A nanobody against fission yeast Cgi121

A glutamate on a target helix, flanked by arginines and aspartates and close to a patch of nonpolar side chains, gives this site its character. The target is Cgi121, a subunit of the EKC/KEOPS complex of Schizosaccharomyces pombe, and the binder is a 123-residue nanobody. All structures here, and every gain, loss or tie, are computed rather than measured.

Target sequence: MILPLFPETQVHVFVYENVSNCAAIHEQLISQNPIYDYAFLDAATILYKKQVYSAIIRALEDRRDEQMKTKTIHSEVILSLSPKTEISSAFRQFSMTKKSKNIVVVKIDSKLTEEEEFERLDKLVEGNRVEFSDEELQKLIDFKVLKKNYKLDPSTLENPLASILSSIALRGYS

Starting binder: DVQLVESGGGLVQAGGSLRLSCAASGFTFSSYAMYWGRQAPGKGREWVSGISWRGGSTLYASSVKGRFTISRDNAKNTLYLQMNNLKPEDTALYYCAAGLFPYSTDEADYDYWGQGTQVTVSS

Structure prediction before any mutation:
């Protein structure tokens, strides 16, 4: 996918359910293995396509404006999901962990088609690919986690999209 | 009670300029991406321009790029469109829109719309 504002940047987003090797992937991420240069998110924290794309757009704007806080664009996406500026909190709250079951995987600056990137990623992830859609994300979300991460109250939890996207937009500027 | 109210439209000669404004209220303006669209007589809606939450990023339809400039003032809750070198084909009802999702050209992603201000460019 190409975002209109960043026409030279190809982005792919994949969703896997029932992933059996998150611990192995996590070890590779800690080791900074370049084959694993993706953002690995816990799907329990992601409710909307727009949530992921807004974080990607925020990260790309910060890169363009030389305002990145992390070392890679993929780690910057993880930070950009958070309403807070603290890097360690963002990773704790949104990154895939050894115990994750379902994941959202983001590739930025891809030189491959979606299917070519999928073929590479599928060699790394032991799980079932599902569509990146609000319908599939809704099946994988943990609303208790979502409520905690974005401090949603009962009224905003009924329609959390506005609160979530506002949090991504306003981080560091409110 | 969200409101988007456009102003600054009117009749202008080809080659002329106009500045449109869109005054916003009833929502947190700085958390919304803002857009201009237009609808010519007897035609569908056309996306014209978009601007990010803080104004750092802008996007234009190819038909207006280089002639139109979108801007925003978050302290005044106001969106602007500076239109230069106007052509008869720019004649349309111009409306502003707000969306939480930044940089969408898809009207389905917008949350709020203004009613529009008429721009008529005579030859």
């Amino acid at each position: 996918m190409i975002l209109p504002l960043f026409p030279e940047t190809q982005v792919h987003v994949f969703v896997y359910e029932n992933v059996s090797n998150c611990a192995a992937i996590h070890e590779q991420l800690i080791s900074q293995n370049p084959i694993y240069d993706y953002a690995f998110l816990d799907a329990a924290t992601i409710l909307y396509k727009k949530q992921v794309y807004s974080a990607i757009i925020r990260a790309l704007e910060d890169r363009r404006d030389e305002q990145m806080k992390t070392k890679t664009i993929h780690s910057e996406v993880i930070l950009s999901l958070s309403p807070k500026t603290e890097i360690s909190s963002a990773f704790r709250q949104f990154s895939m962990t050894k115990k994750s079951k379902n994941i959202v995987v983001v590739k930025i600056d891809s030189k491959l088609t979606e299917e070519e990137e999928f073929e590479r990623l599928d060699k790394l992830v032991e799980g079932n690919r599902v569509e990146f859609s609000d319908e599939e994300l809704q099946k994988l979300i943990d609303f208790k986690v979502l409520k905690k991460n974005y401090k949603l109250d009962p009224s905003t939890l009924e329609n959390p999209l506005a609160s979530i996207l506002s949090s991504i937009a306003l981080r560091g500027y409110s | 009670d969200v409101q988007l109210v456009e102003s600054g439209g009117g009749l202008v000669q080809a080659g002329g300029s106009l500045r449109l404004s869109c005054a916003a209220s009833g929502f947190t303006f700085s958390s919304y991406a803002m857009y201009w669209g237009r609808q010519a007589p007897g035609k569908g809606r056309e996306w014209v321009s978009g601007i990010s939450w803080r104004g750092g990023s802008t996007l234009y339809a190819s038909s207006v790029k280089g002639r139109f400039t979108i801007s925003r003032d978050n302290a005044k809750n106001t969106l602007y469109l500076q239109m230069n070198n106007l052509k008869p084909e720019d004649t349309a009802l111009y409306y502003c829109a707000a969306g939480l999702f930044p940089y969408s050209t898809d009207e389905a992603d917008y949350d709020y719309w203004g009613q529009g201000t008429q721009v008529t460019v005579s030859s």

Numbering runs sequentially along each chain, without an antibody scheme. At the start, the binder's CDR2 meets that glutamate, Glu61, and the nearby Arg64. CDR3 lies against target Lys50, Tyr53, Ile57, Ala162 and Leu165, while CDR1 touches Ser166 and Leu170.

Round 1 makes Leu59→Ala in CDR2 and Tyr103→Phe in CDR3, with no effect on affinity expected. Leu59 rests on target Pro4 and Leu5, whereas alanine only grazes Leu5. Phe103 keeps Leu5 but loses Ile57 and, lacking the hydroxyl, the hydrogen bond to Glu61. Binder Ser52 picks up a bond to Glu61, which may compensate.

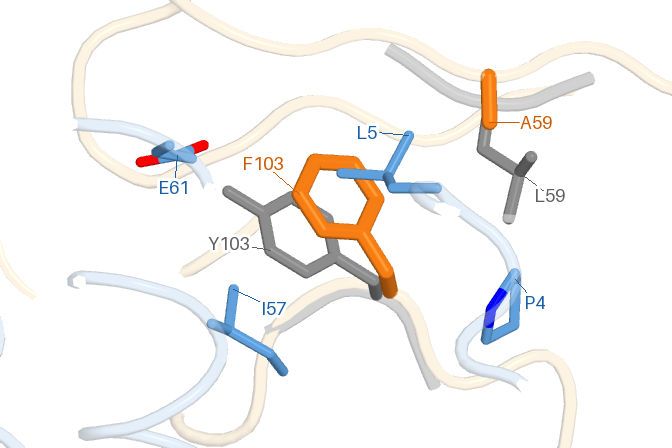
Tyr103→Phe and Leu59→Ala, with old side chains in gray, new ones in orange, and target Pro4, Leu5, Ile57 and Glu61 in blue. Here and below, any dashes link polar atoms that lie close in one sampled model; the text follows the consensus of the predictions, so the two can differ.

In round 2, the binder carries Leu59→Ala and Asp111→Gln, and its predicted association is on par with the running best, still the starting design. Ala59 reaches target Leu5 but gives up Pro4, and binder Ser52 again bonds to Glu61. Position 111, in CDR3, makes no lasting contact with either side chain.

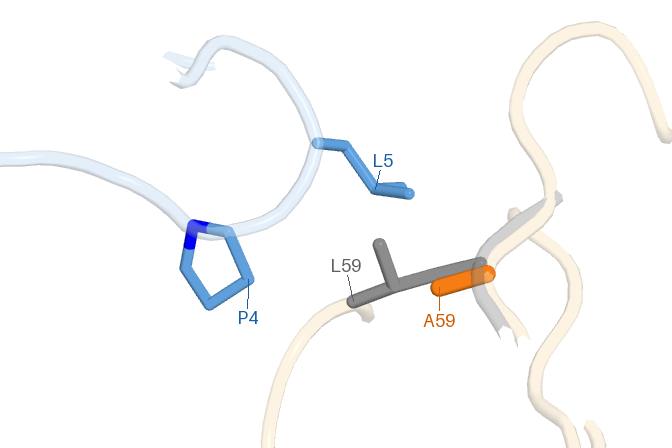
Leu59→Ala beside target Pro4 and Leu5.

Round 3 pairs Ser57→Ile with Leu59→Ala, and modelled binding moves neither up nor down. Ser57, in CDR2, hydrogen-bonds to target Glu61 and Arg64. Isoleucine can only lean against them, though it keeps Leu5 and adds Phe6, while binder Ser52 and Arg54 engage Glu61. With Ala59 again losing Pro4, the exchange looks roughly even, and neither substitution is kept.

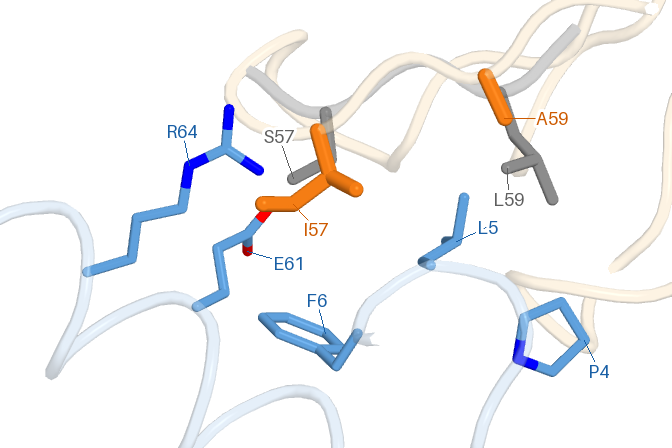
Ser57→Ile and Leu59→Ala with target Pro4, Leu5, Phe6, Glu61 and Arg64.

Round 4 combines Ser31→Val with Leu59→Ala, which is predicted to stabilize the complex slightly. In CDR1, valine touches the same target residues as serine, Ser166 and Leu170, and its methyl groups may suit the leucine better. Ala59 hardly reaches Leu5, and binder Ser52 gains a hydrogen bond to Glu61 as Tyr103 loses its own. The earlier ties with Ala59 point toward valine as the cause, but it is not tested alone. Both substitutions enter the running best.

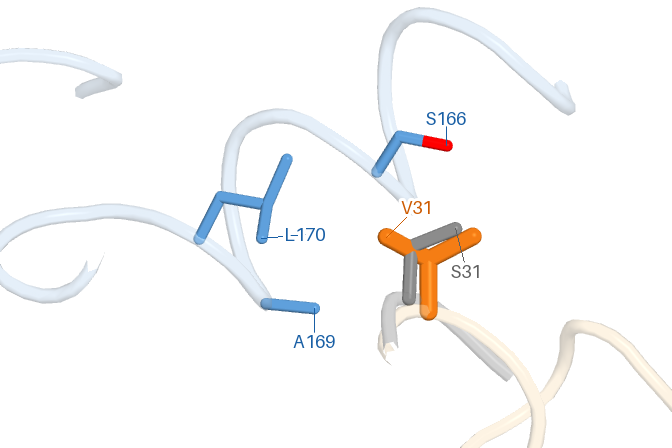
Ser31→Val beside target Ser166, Ala169 and Leu170.

In round 5, Val31→Ser and Ser104→Tyr are expected to leave the nanobody binding less tightly. Position 31 keeps its partners. Tyr104, in CDR3, reaches target Leu5 where serine had no stable contact, but its neighbor Tyr103 loses Leu5, so the new ring may merely displace another. The pair is dropped.

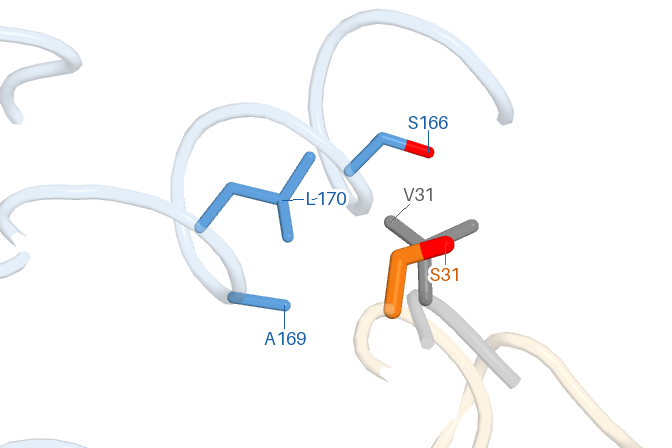
Val31→Ser beside target Ser166, Ala169 and Leu170.

After Val31→Ser and Phe101→Tyr in round 6, the modelled binder holds on more loosely than the running best, which stays in place. Tyr101, in CDR3, lies against target Lys50 and Tyr53 just as phenylalanine does, and Ser31 keeps valine's partners, so the contacts do not explain the loss. The return to serine is shared with round 5, making it a plausible contributor.

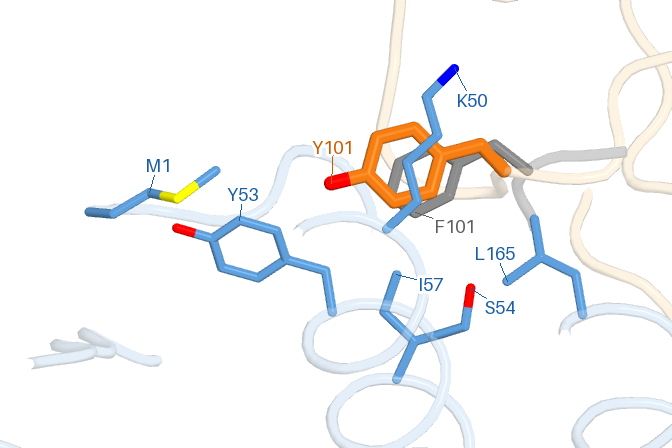
Phe101→Tyr among target Lys50, Tyr53, Ser54, Ile57 and Leu165.

Round 7 brings Val31→Ala, Ser52→Thr, Gly55→Asp, Gly56→Ser and Ala59→Leu, and the predicted effect on affinity is beneficial. Ala31 still touches target Ser166 and Leu170, so valine's bulk is not needed for that, and binder Thr28 joins it on Leu170. In CDR2, Thr52 preserves the hydrogen bond to Glu61, Ser56 bonds to Arg64 as the glycine backbone did, and Leu59 recovers Pro4. Asp55 has no regular partner. The credit cannot be divided, and all five are carried forward.

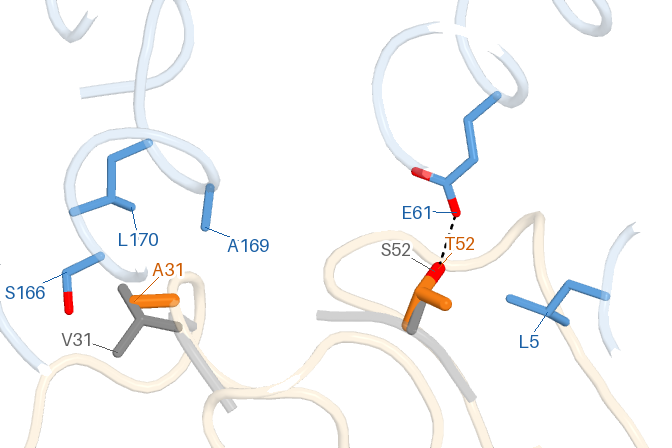
Val31→Ala and Ser52→Thr with target Leu5, Glu61, Ser166, Ala169 and Leu170.

For the round 8 binder, carrying Ala31→Ile, Ser56→Glu, Leu100→Ser and Asp109→Tyr, computed association is strongly disfavored relative to the running best. No reliable placement emerges, so we can reason only from the old contacts. In CDR3, Leu100 covers target Ala162 and Leu165, and Asp109 forms a salt bridge with Lys50. A small polar serine and an uncharged tyrosine seem poor substitutes, and Glu56 would bring negative charge near an acidic stretch of the target. None is kept.

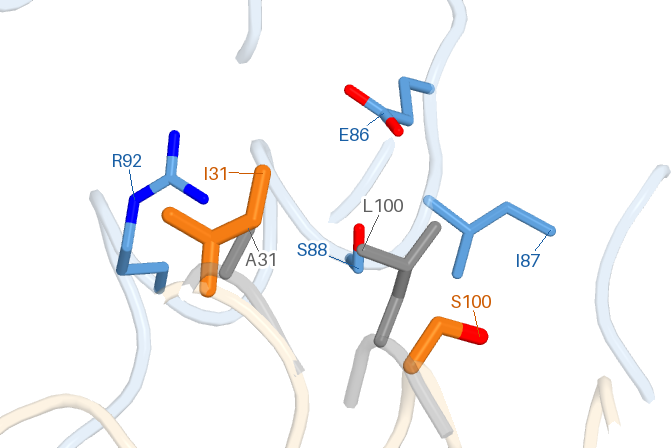
Leu100→Ser and Ala31→Ile, with the old binder laid onto the new pose, near target Glu86, Ile87, Ser88 and Arg92.

With Trp53→Gln, Ser56→Trp, Leu59→Trp and Leu100→Met in round 9, modelled binding moves sharply downward. Again the binder's position is too uncertain to read contacts from. Glutamine removes the CDR2 ring that lies against target Arg58 and Ala169, the new tryptophans may crowd Arg64 and Pro4, and methionine may fit Ala162 and Leu165 less well. Any of these could be responsible, and the set is discarded.

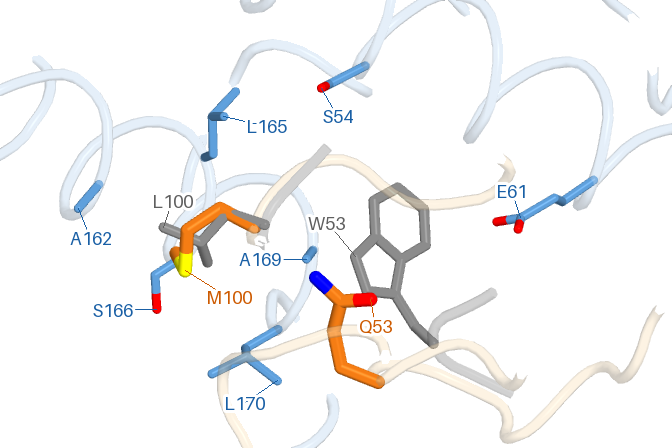
Leu100→Met and Trp53→Gln with target Ser54, Glu61, Ala162, Leu165 and Ala169.

Round 10 makes Asp55→Ser, Ser56→Arg, Tyr103→Phe and Ala108→Ser, which together are predicted to stabilize the complex greatly. Where Ser56 bonds only to target Arg64, arginine stretches along Glu61, Asp62 and Asp65. It forms salt bridges with the aspartates and hydrogen bonds to Gln67 and the Glu61 backbone, while its own backbone holds Arg64. The surrounding acids presumably outweigh the nearby positive charge of Arg64.

Phe103 keeps target Pro4 and Leu5, binder Phe101 regains Ile57, and binder Thr105 reaches Pro4. Positions 55 and 108 make no persistent contact, though removing Asp55 could ease repulsion at a distance. Arg56 is the likeliest source of the gain, but no variant isolates it. All four substitutions enter the running best.

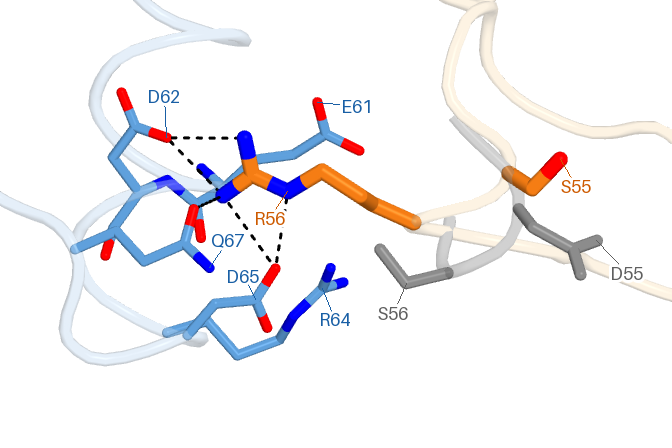
Ser56→Arg and Asp55→Ser with target Glu61, Asp62, Arg64, Asp65 and Gln67.

In round 11, Glu107→Phe and Asp111→Glu are expected to leave the nanobody binding about as tightly. Neither CDR3 position settles against the target before or after, which probably explains the tie, and the running best stands.

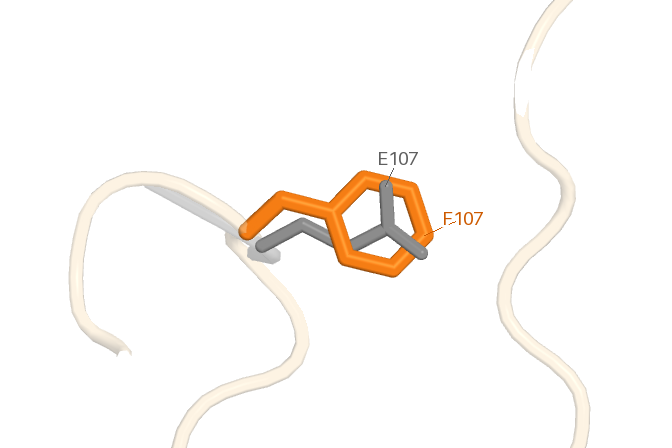
Glu107→Phe, with no target residue close enough to draw.

After Glu107→Phe alone in round 12, the modelled binder holds on about as firmly as the running best. The ring finds no partner on the target, just as the carboxylate found none, and it is not kept.

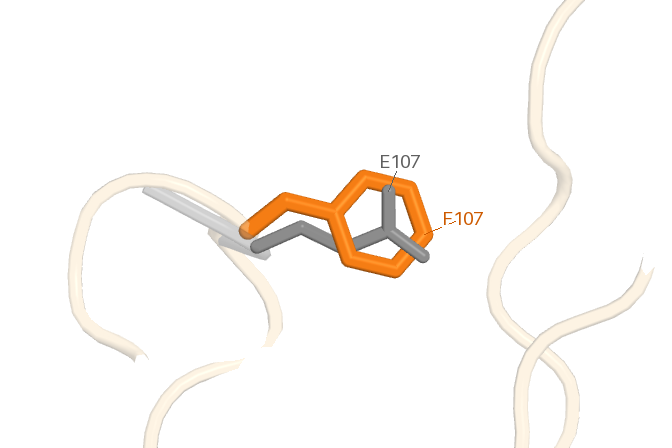
Glu107→Phe, with no target residue within drawing range.

Round 13 tests Arg54→Tyr in CDR2, and the predicted effect on affinity is detrimental. Arg54 sits near the like charge of target Arg58, but it also lies against Tyr173 and hydrogen-bonds to it. Tyrosine touches Leu170 and Tyr173 without that bond. Binder Arg56 now bonds to Tyr173 and comes close to Arg58 itself, while binder Ala31, Trp53 and Phe101 lose Leu170, Arg58 and Tyr53, respectively. The substitution seems to relocate the repulsion and loosen the packing, and Arg54 stays.

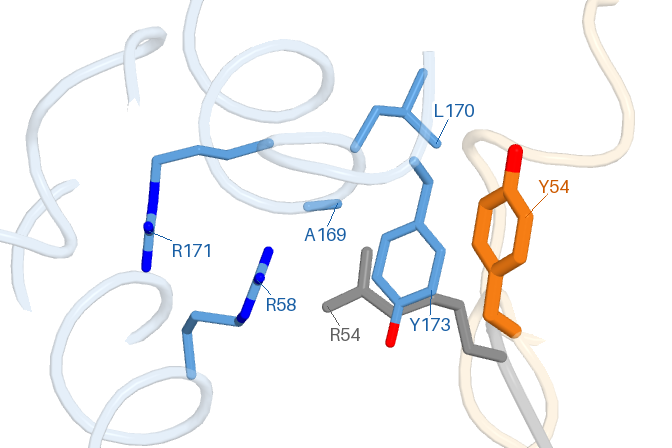
Arg54→Tyr among target Arg58, Ala169, Leu170, Arg171 and Tyr173.

For the round 14 binder, carrying Asp111→Glu alone, computed association is on par with the running best. The longer acid still has no steady hold on the target, and it is not adopted.

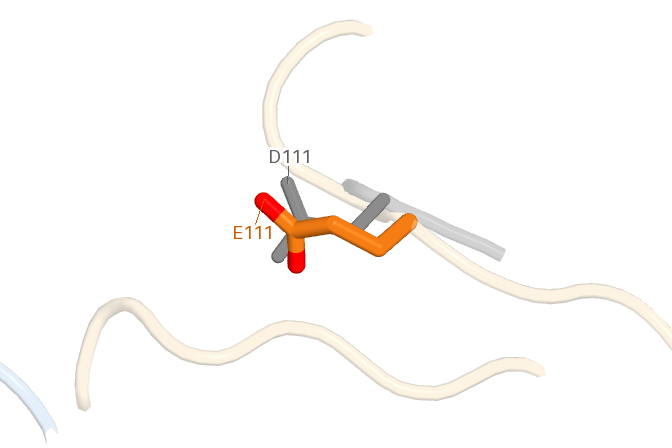
Asp111→Glu, with no target residue near enough to show.

The best design overall is the one from round 10, predicted to bind far better than the start, with moderate confidence in its interface. Its net substitutions are Ser31→Ala, Ser52→Thr, Gly55→Ser, Gly56→Arg, Tyr103→Phe and Ala108→Ser.

Final binder: DVQLVESGGGLVQAGGSLRLSCAASGFTFSAYAMYWGRQAPGKGREWVSGITWRSRSTLYASSVKGRFTISRDNAKNTLYLQMNNLKPEDTALYYCAAGLFPFSTDESDYDYWGQGTQVTVSS

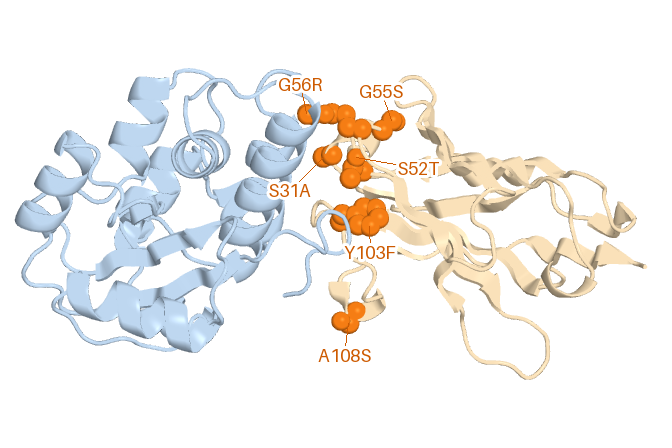
The final complex, with the target in pale blue, the binder in pale orange and side chains that differ from the start as orange spheres.

The predictions favor a CDR2 that complements the target's charged helix: arginine at binder position 56 for Asp62 and Asp65, and small hydroxyl side chains at 52 and 57 for Glu61, although isoleucine is tolerated at 57. Binder Trp53 covers Arg58 and Ala169, and Arg54 is preferred over tyrosine beside Tyr173.

Around this polar center, the favored design is largely nonpolar. Binder Leu100 meets Ala162 and Leu165, Phe101 and Pro102 cover the surface around Tyr53 and Ile57, and Leu59 and an aromatic ring at 103 rest on the Pro4–Leu5 loop. A small nonpolar residue at 31 suits target Leu170, and binder Asp109 pairs with Lys50. The changes tried at 107 and 111 offer no predicted benefit. The ones to avoid, though seen only in combination, are those that remove Trp53, Leu100 or Asp109, put an acid at 56, or place tryptophan at 56 and 59.